User: An arginine sits on a loop at this site on nitrogen regulatory protein P-II from Sebaldella. How does a nanobody engage it and its surroundings?

Target: MKEVKILFASYLLDTVVSEIKESGVERYLILSKITGQWRKDLKHFDNHVWPGTDSMLLLIVEDEQAQEIVDVVRKIKDDLSDRIALAVIVTPIDAVVF

Starting nanobody: QVQLQESGGGLVQAGGSLRLSCAASGRAGFLQVMGWFRQAPGKEREFVATIALSDGDTYYTDSVKGRFTISRDNAKNTVYLQMNSLKPDDTAVYYCAASVVPFGPYSEEDFYDYWGQGTQVTVSS

Predicted structure:
Amino acid sequence: MKEVKILFASYLLDTVVSEIKESGVERYLILSKITGQWRKDLKHFDNHVWPGTDSMLLLIVEDEQAQEIVDVVRKIKDDLSDRIALAVIVTPIDAVVF
Amino acid sequence: QVQLQESGGGLVQAGGSLRLSCAASGRAGFLQVMGWFRQAPGKEREFVATIALSDGDTYYTDSVKGRFTISRDNAKNTVYLQMNSLKPDDTAVYYCAASVVPFGPYSEEDFYDYWGQGTQVTVSS
Repeated sequence: MKEVKILFASYLLDTVVSEIKESGVERYLILSKITGQWRKDLKHFDNHVWPGTDSMLLLIVEDEQAQEIVDVVRKIKDDLSDRIALAVIVTPIDAVVF
Repeated sequence: QVQLQESGGGLVQAGGSLRLSCAASGRAGFLQVMGWFRQAPGKEREFVATIALSDGDTYYTDSVKGRFTISRDNAKNTVYLQMNSLKPDDTAVYYCAASVVPFGPYSEEDFYDYWGQGTQVTVSS
């Protein structure tokens, strides 16, 4: 099994959730109101200078499904402007208990 | 990729009305702002109107306020420009434009990431 973290600008939440649900994802957690910097010209600090926040989806999925999610995110980034804050991180899980 | 397709242009007499449509396809769910620019013969392309897709907030250039209305149908990934009380000075190619970010200088071309091919509007006197 894999832990998958999808990070993105918060205004994209509904669209990102819709994309991963098309991959059959049923279990996900949302971490909201994240602030920080992607690069010098792409920052979210929830203030007047750098408005907005980021969000993260935390997924626990099988290895095949994790690869499908990576492929979806790669396709989105290839298809769209590089101004979109969107990333995916995949980590192997040694143990998980539900 | 996002693709924008305009429709609804044509020939109309002064005082008449037209409704333009712009349908977005591909990754259209990532679009945050859509709008209209126009280019008259021999002139620079100019801002007409824009709409924020999340909340429906609108912005218009002064020369079209009260005559033009931009609206959206998010379920169809489509925006509309209702053009009333048309004048010969409104004659131009009208371009749909879209941005993947929700904030910025809406009246500037560099804010927009995607452009349609344009639709001709001709207003006869």

Advisor: The nanobody's CDR3 meets that arginine, target R83, along with S81 and Y11. CDR1 covers a hydrophobic patch of target L12, I76, L80 and I84, bordered by acidic E19 and D79. Numbering is sequential along each chain, not an antibody scheme. The structures are computed, so every binding effect here is a prediction, not a measurement. Each variant mutates the incumbent, the best nanobody so far.

User: What does F30P+S99N do? F30 lies against target L12, T15, I76, L80 and I84, and S99 hydrogen-bonds to R83.

Advisor: Predicted affinity falls sharply, and no reliable binding mode emerges. Proline probably cannot cover the patch as phenylalanine does, though asparagine may share the blame.

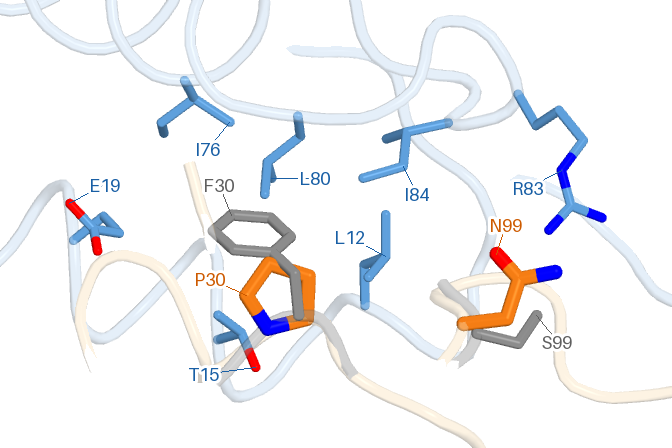
F30P+S99N overlaid on the incumbent's pose near target L12, I76 and R83, with old side chains gray, new ones orange and target residues blue. Only one of the repeated predictions is pictured each time, with dashes for its possible hydrogen bonds; the description keeps to bonds found in a majority of the models.

User: And F30I+P102N? Besides that phenylalanine, it replaces a proline resting on target Y11.

Advisor: The predicted effect is strongly negative, with the nanobody's placement uncertain. Isoleucine may be too short for the patch, or CDR3 may need proline's rigidity.

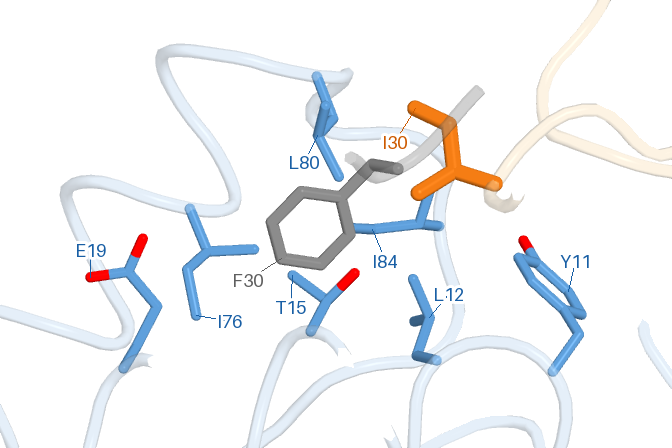
F30I near target L12, T15, I76 and L80.

User: In D113T+Y114N, the original aspartate bonds to target S81 and R83, and the tyrosine to the S81 backbone. What follows?

Advisor: This variant is predicted to bind far more weakly, and its orientation is unresolved. Threonine cannot form the salt bridge, and asparagine may not reach the backbone.

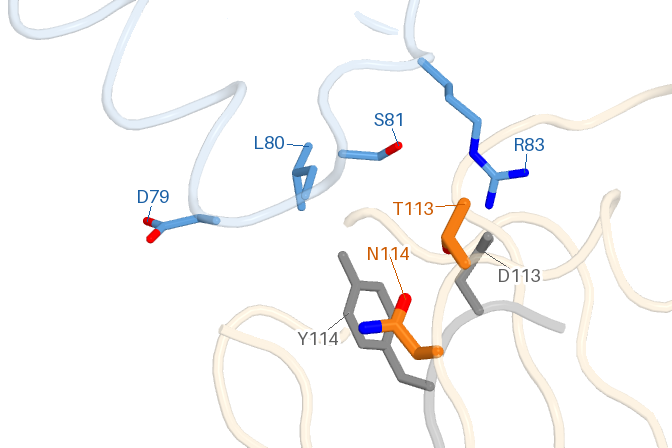
D113T+Y114N beside target S81 and R83.

User: What about S99A+Y114I, at the hydrogen bonds to target R83 and the S81 backbone?

Advisor: Predicted affinity falls steeply, leaving no dependable model of the complex. Both hydroxyls disappear, which plausibly matters along this polar loop.

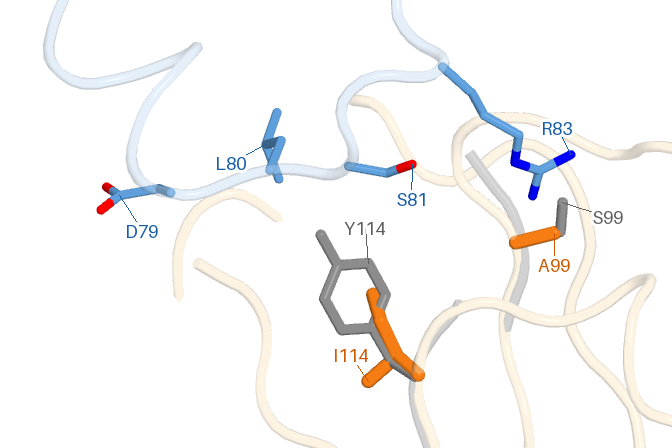
S99A+Y114I superimposed on the incumbent's pose near target S81 and R83.

User: How does V100R+F111I fare? V100 touches target I84 and bonds through its backbone to Y11; the F111 backbone bonds to R83.

Advisor: The predicted effect is heavily negative, and the docking is uncertain. A new arginine near target R83 could bring crowding and repulsion, but the mutations cannot be separated.

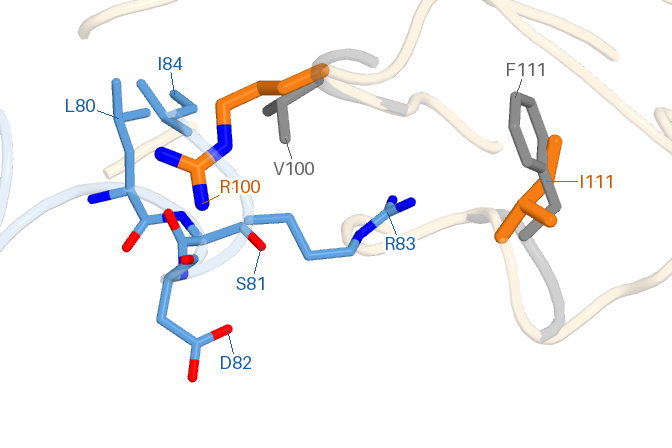
V100R+F111I overlaid on the incumbent's pose near target R83 and I84.

User: F30E+D113R changes the ring on the hydrophobic patch and the aspartate paired with target R83. What happens?

Advisor: It is predicted to bind much more weakly, without a trustworthy pose. Burying glutamate and facing arginine with arginine are both likely to be costly.

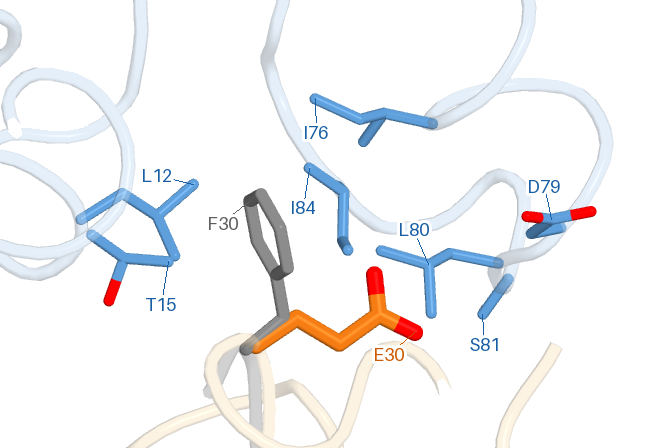
F30E superimposed on the incumbent's pose near target L12, I76 and L80.

User: What about R27Y+S54K? R27 forms salt bridges with target E19 and D79 and touches I76 and L80. S54, in CDR2, has no lasting contact.

Advisor: Predicted affinity rises, making this the incumbent. Y27 lies against target E19, K75, I76, D79 and L80, while K54 only grazes Y11 and D14. A broad ring may suit this helix surface better than a charge, though neither mutation is tested alone.

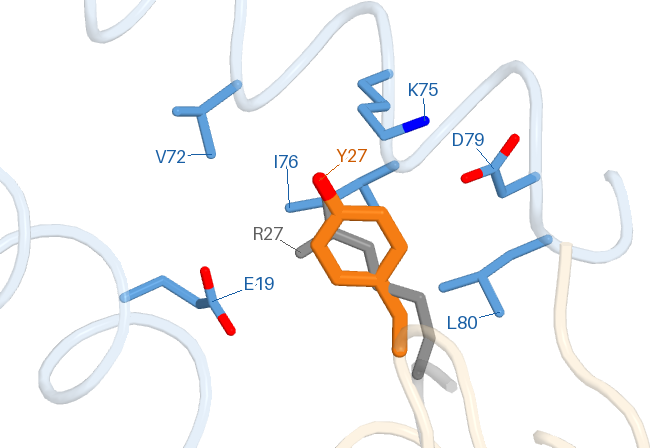
R27Y among target E19, K75, I76, D79 and L80.

User: And F30W? In this incumbent, F30 touches target L12, T15, V16, E19, I76, L80 and I84.

Advisor: The predicted effect is positive, and W30 is carried forward. It keeps those contacts, reaches target L86 and hydrogen-bonds to E19; nanobody Y27 also gains a bond to D79. The larger indole probably fills the patch better while offering its NH to the acidic rim.

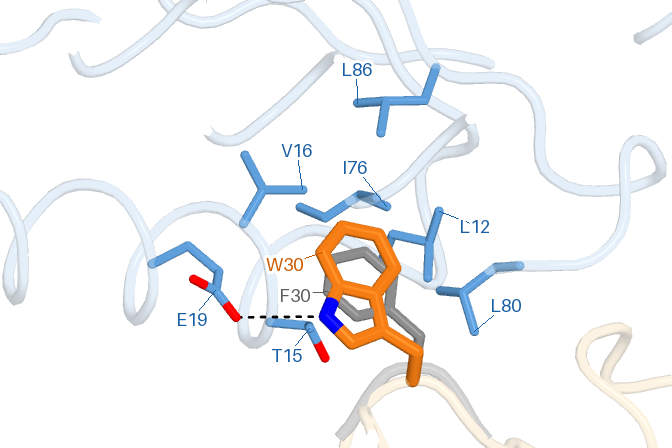
F30W among target L12, V16, E19, L80 and L86.

User: What does Y27T+Y114R do? Y27 covers target K75, I76, D79 and L80, bonding to D79, and Y114 bonds to the S81 backbone.

Advisor: Predicted affinity falls a long way. T27 touches only I76, and R114 bonds to the D79 and L80 backbone instead. Despite new contacts elsewhere, nanobody W30 loses I84 and D113 loses S81, suggesting that the interface shifts without these two rings.

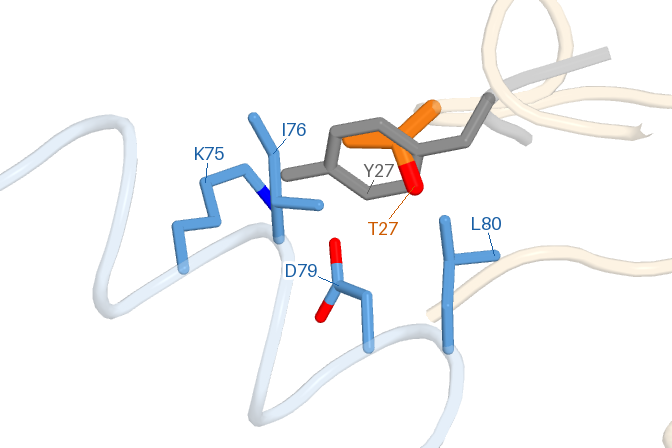
Y27T beside target K75, I76, D79 and L80.

User: And G29D+D113N? The G29 backbone bonds to target T15, and D113 holds S81 and R83.

Advisor: The variant is predicted to bind far more weakly and cannot be placed with confidence. Asparagine lacks the charge that pairs with R83, and D29 might be repelled by target E19.

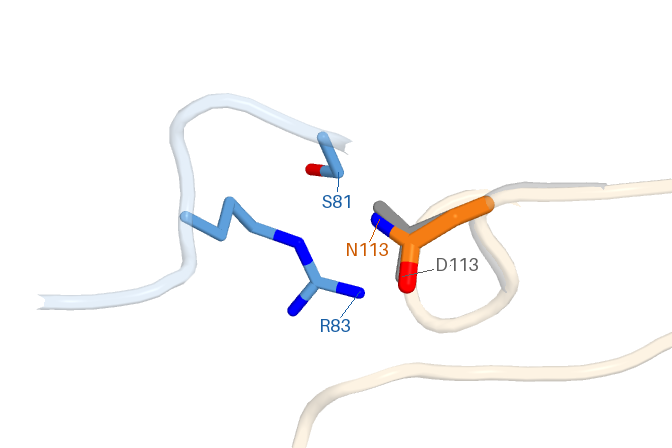
D113N overlaid on the incumbent's pose beside target S81 and R83.

User: Y112 only brushes target R83. What comes of Y112D?

Advisor: The predicted effect is strongly negative. D112 also scarcely meets R83, so its own contacts explain little. Elsewhere, nanobody F111 loses its bond to R83, V100 its contact with S81, and Y27 its bond to D79. The tyrosine may support the shape of CDR3.

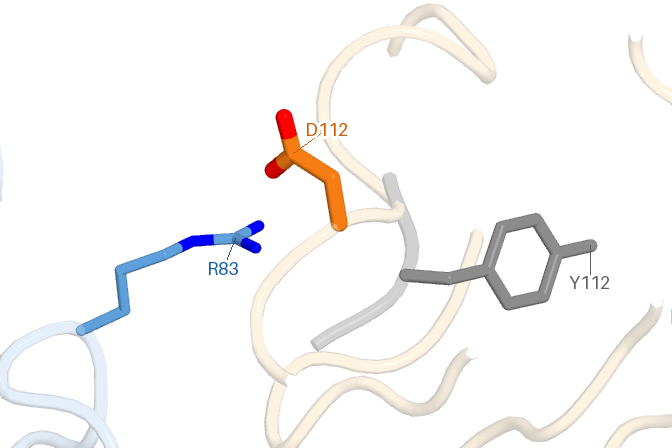
Y112D near target R83.

User: How about S99D, where the serine hydrogen-bonds to target R83?

Advisor: Predicted affinity falls sharply. D99 does form a salt bridge with R83, but nanobody V100 loses its bond to Y11 and contact with S81, and V101 leaves R83. New contacts with target D79 and L80 do not compensate. The bulkier, charged group seems to displace its neighbors.

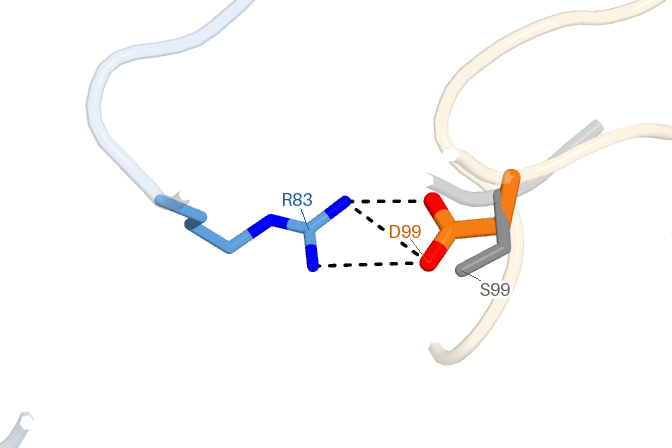
S99D beside target R83.

User: What about G29N+F111E? The original residues bond through their backbones to target T15 and R83, respectively.

Advisor: It is predicted to bind more tightly and becomes the incumbent. Both backbone bonds persist, and E111 adds a salt bridge to R83. Nanobody F103 now meets target Y11 and P51, while V100 trades S81 for R83. The added charge pair is a plausible cause, but N29 could contribute.

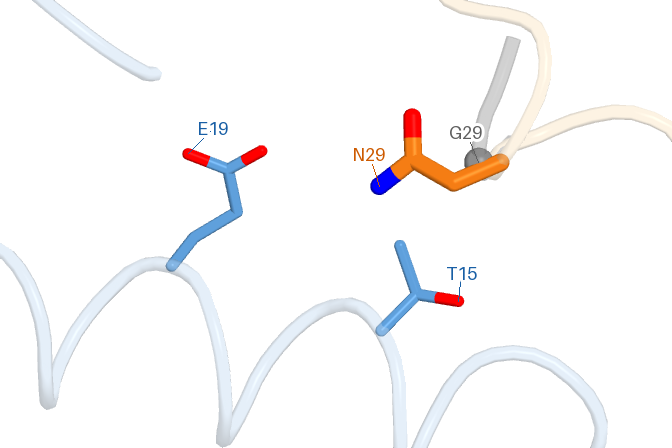
G29N near target T15 and E19.

User: And V100I+D113N? V100 rests on target R83 and I84 and bonds to Y11, while D113 still engages S81 and R83.

Advisor: The predicted effect is large and negative. I100 retains only its backbone bond to Y11, N113 makes no stable contact, and nanobody S99 releases R83. Removing the charge probably loosens this cluster, although isoleucine may also fit poorly.

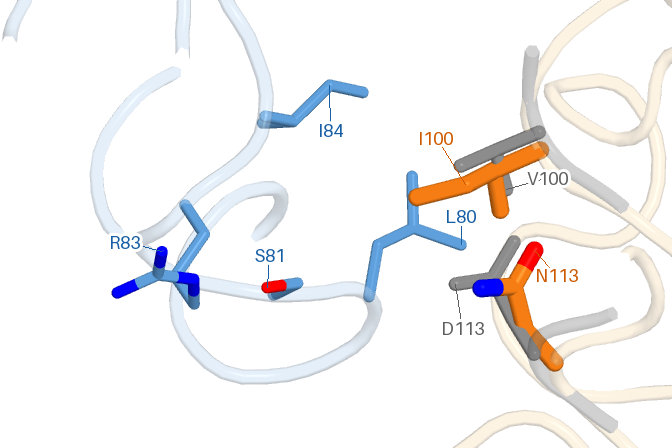
V100I+D113N near target S81, R83 and I84.

User: What does S99T do at the serine's hydrogen bond to target R83?

Advisor: Predicted affinity falls. Threonine keeps the bond, but nanobody V100 loses contact with R83 and Y27 loses its bond to D79. Together with S99D, this suggests little room for anything larger than serine.

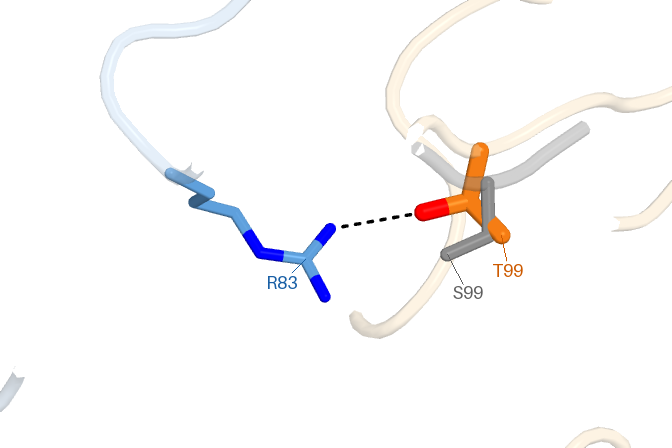
S99T beside target R83.

User: And Y112L, at the tyrosine that just grazes target R83?

Advisor: This variant is predicted to bind more weakly. L112 hardly contacts R83 either, yet nanobody E111 loses its salt bridge and W30 loses target I84. As with Y112D, an indirect effect on loop shape seems likely.

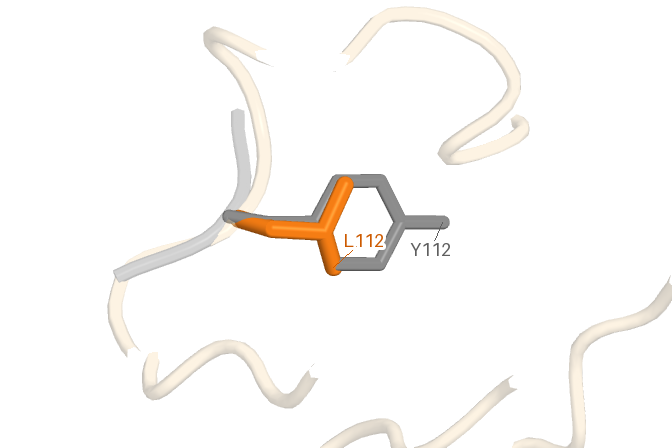
Y112L, with no target residue close enough to draw.

User: Which design comes out best?

Advisor: The one carrying R27Y+G29N+F30W+S54K+F111E. It is predicted to bind far more tightly than the starting nanobody, with a confidently modeled interface.

Its sequence: QVQLQESGGGLVQAGGSLRLSCAASGYANWLQVMGWFRQAPGKEREFVATIALKDGDTYYTDSVKGRFTISRDNAKNTVYLQMNSLKPDDTAVYYCAASVVPFGPYSEEDEYDYWGQGTQVTVSS

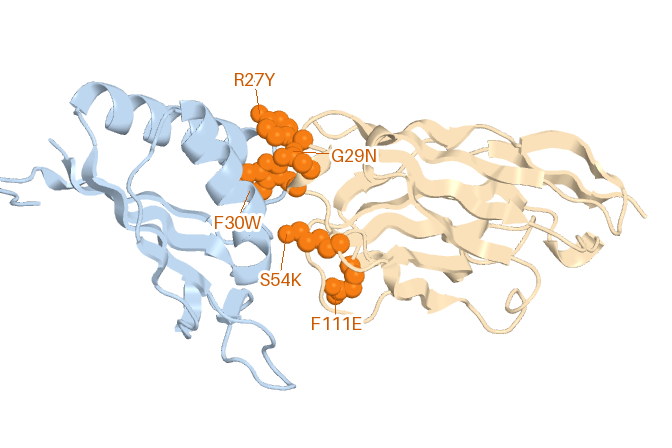
The final complex, with the target pale blue, the nanobody pale orange and the side chains that differ from the start as orange spheres.

User: So what does this target want from a binder?

Advisor: The predictions favor a large aromatic residue on the hydrophobic patch: tryptophan at nanobody position 30, spanning target L12, I76, L80, I84 and L86. Tyrosine at 27, against D79 and L80, appears to complement it.

Around target R83, they favor acids at nanobody positions 111 and 113 and a small serine at 99. The best design also keeps Y114 bonded to the S81 backbone, places V100, P102 and F103 at target Y11, and bonds N29's backbone to T15. Most of these positions change only in pairs, so their individual importance is less certain.

The predictions argue against small or charged residues at 30 and against removing the charge at 113, though that evidence also comes from pairs. Single mutations warn against enlarging S99, even to gain a salt bridge, and against replacing Y112, which seems to matter despite hardly contacting the target.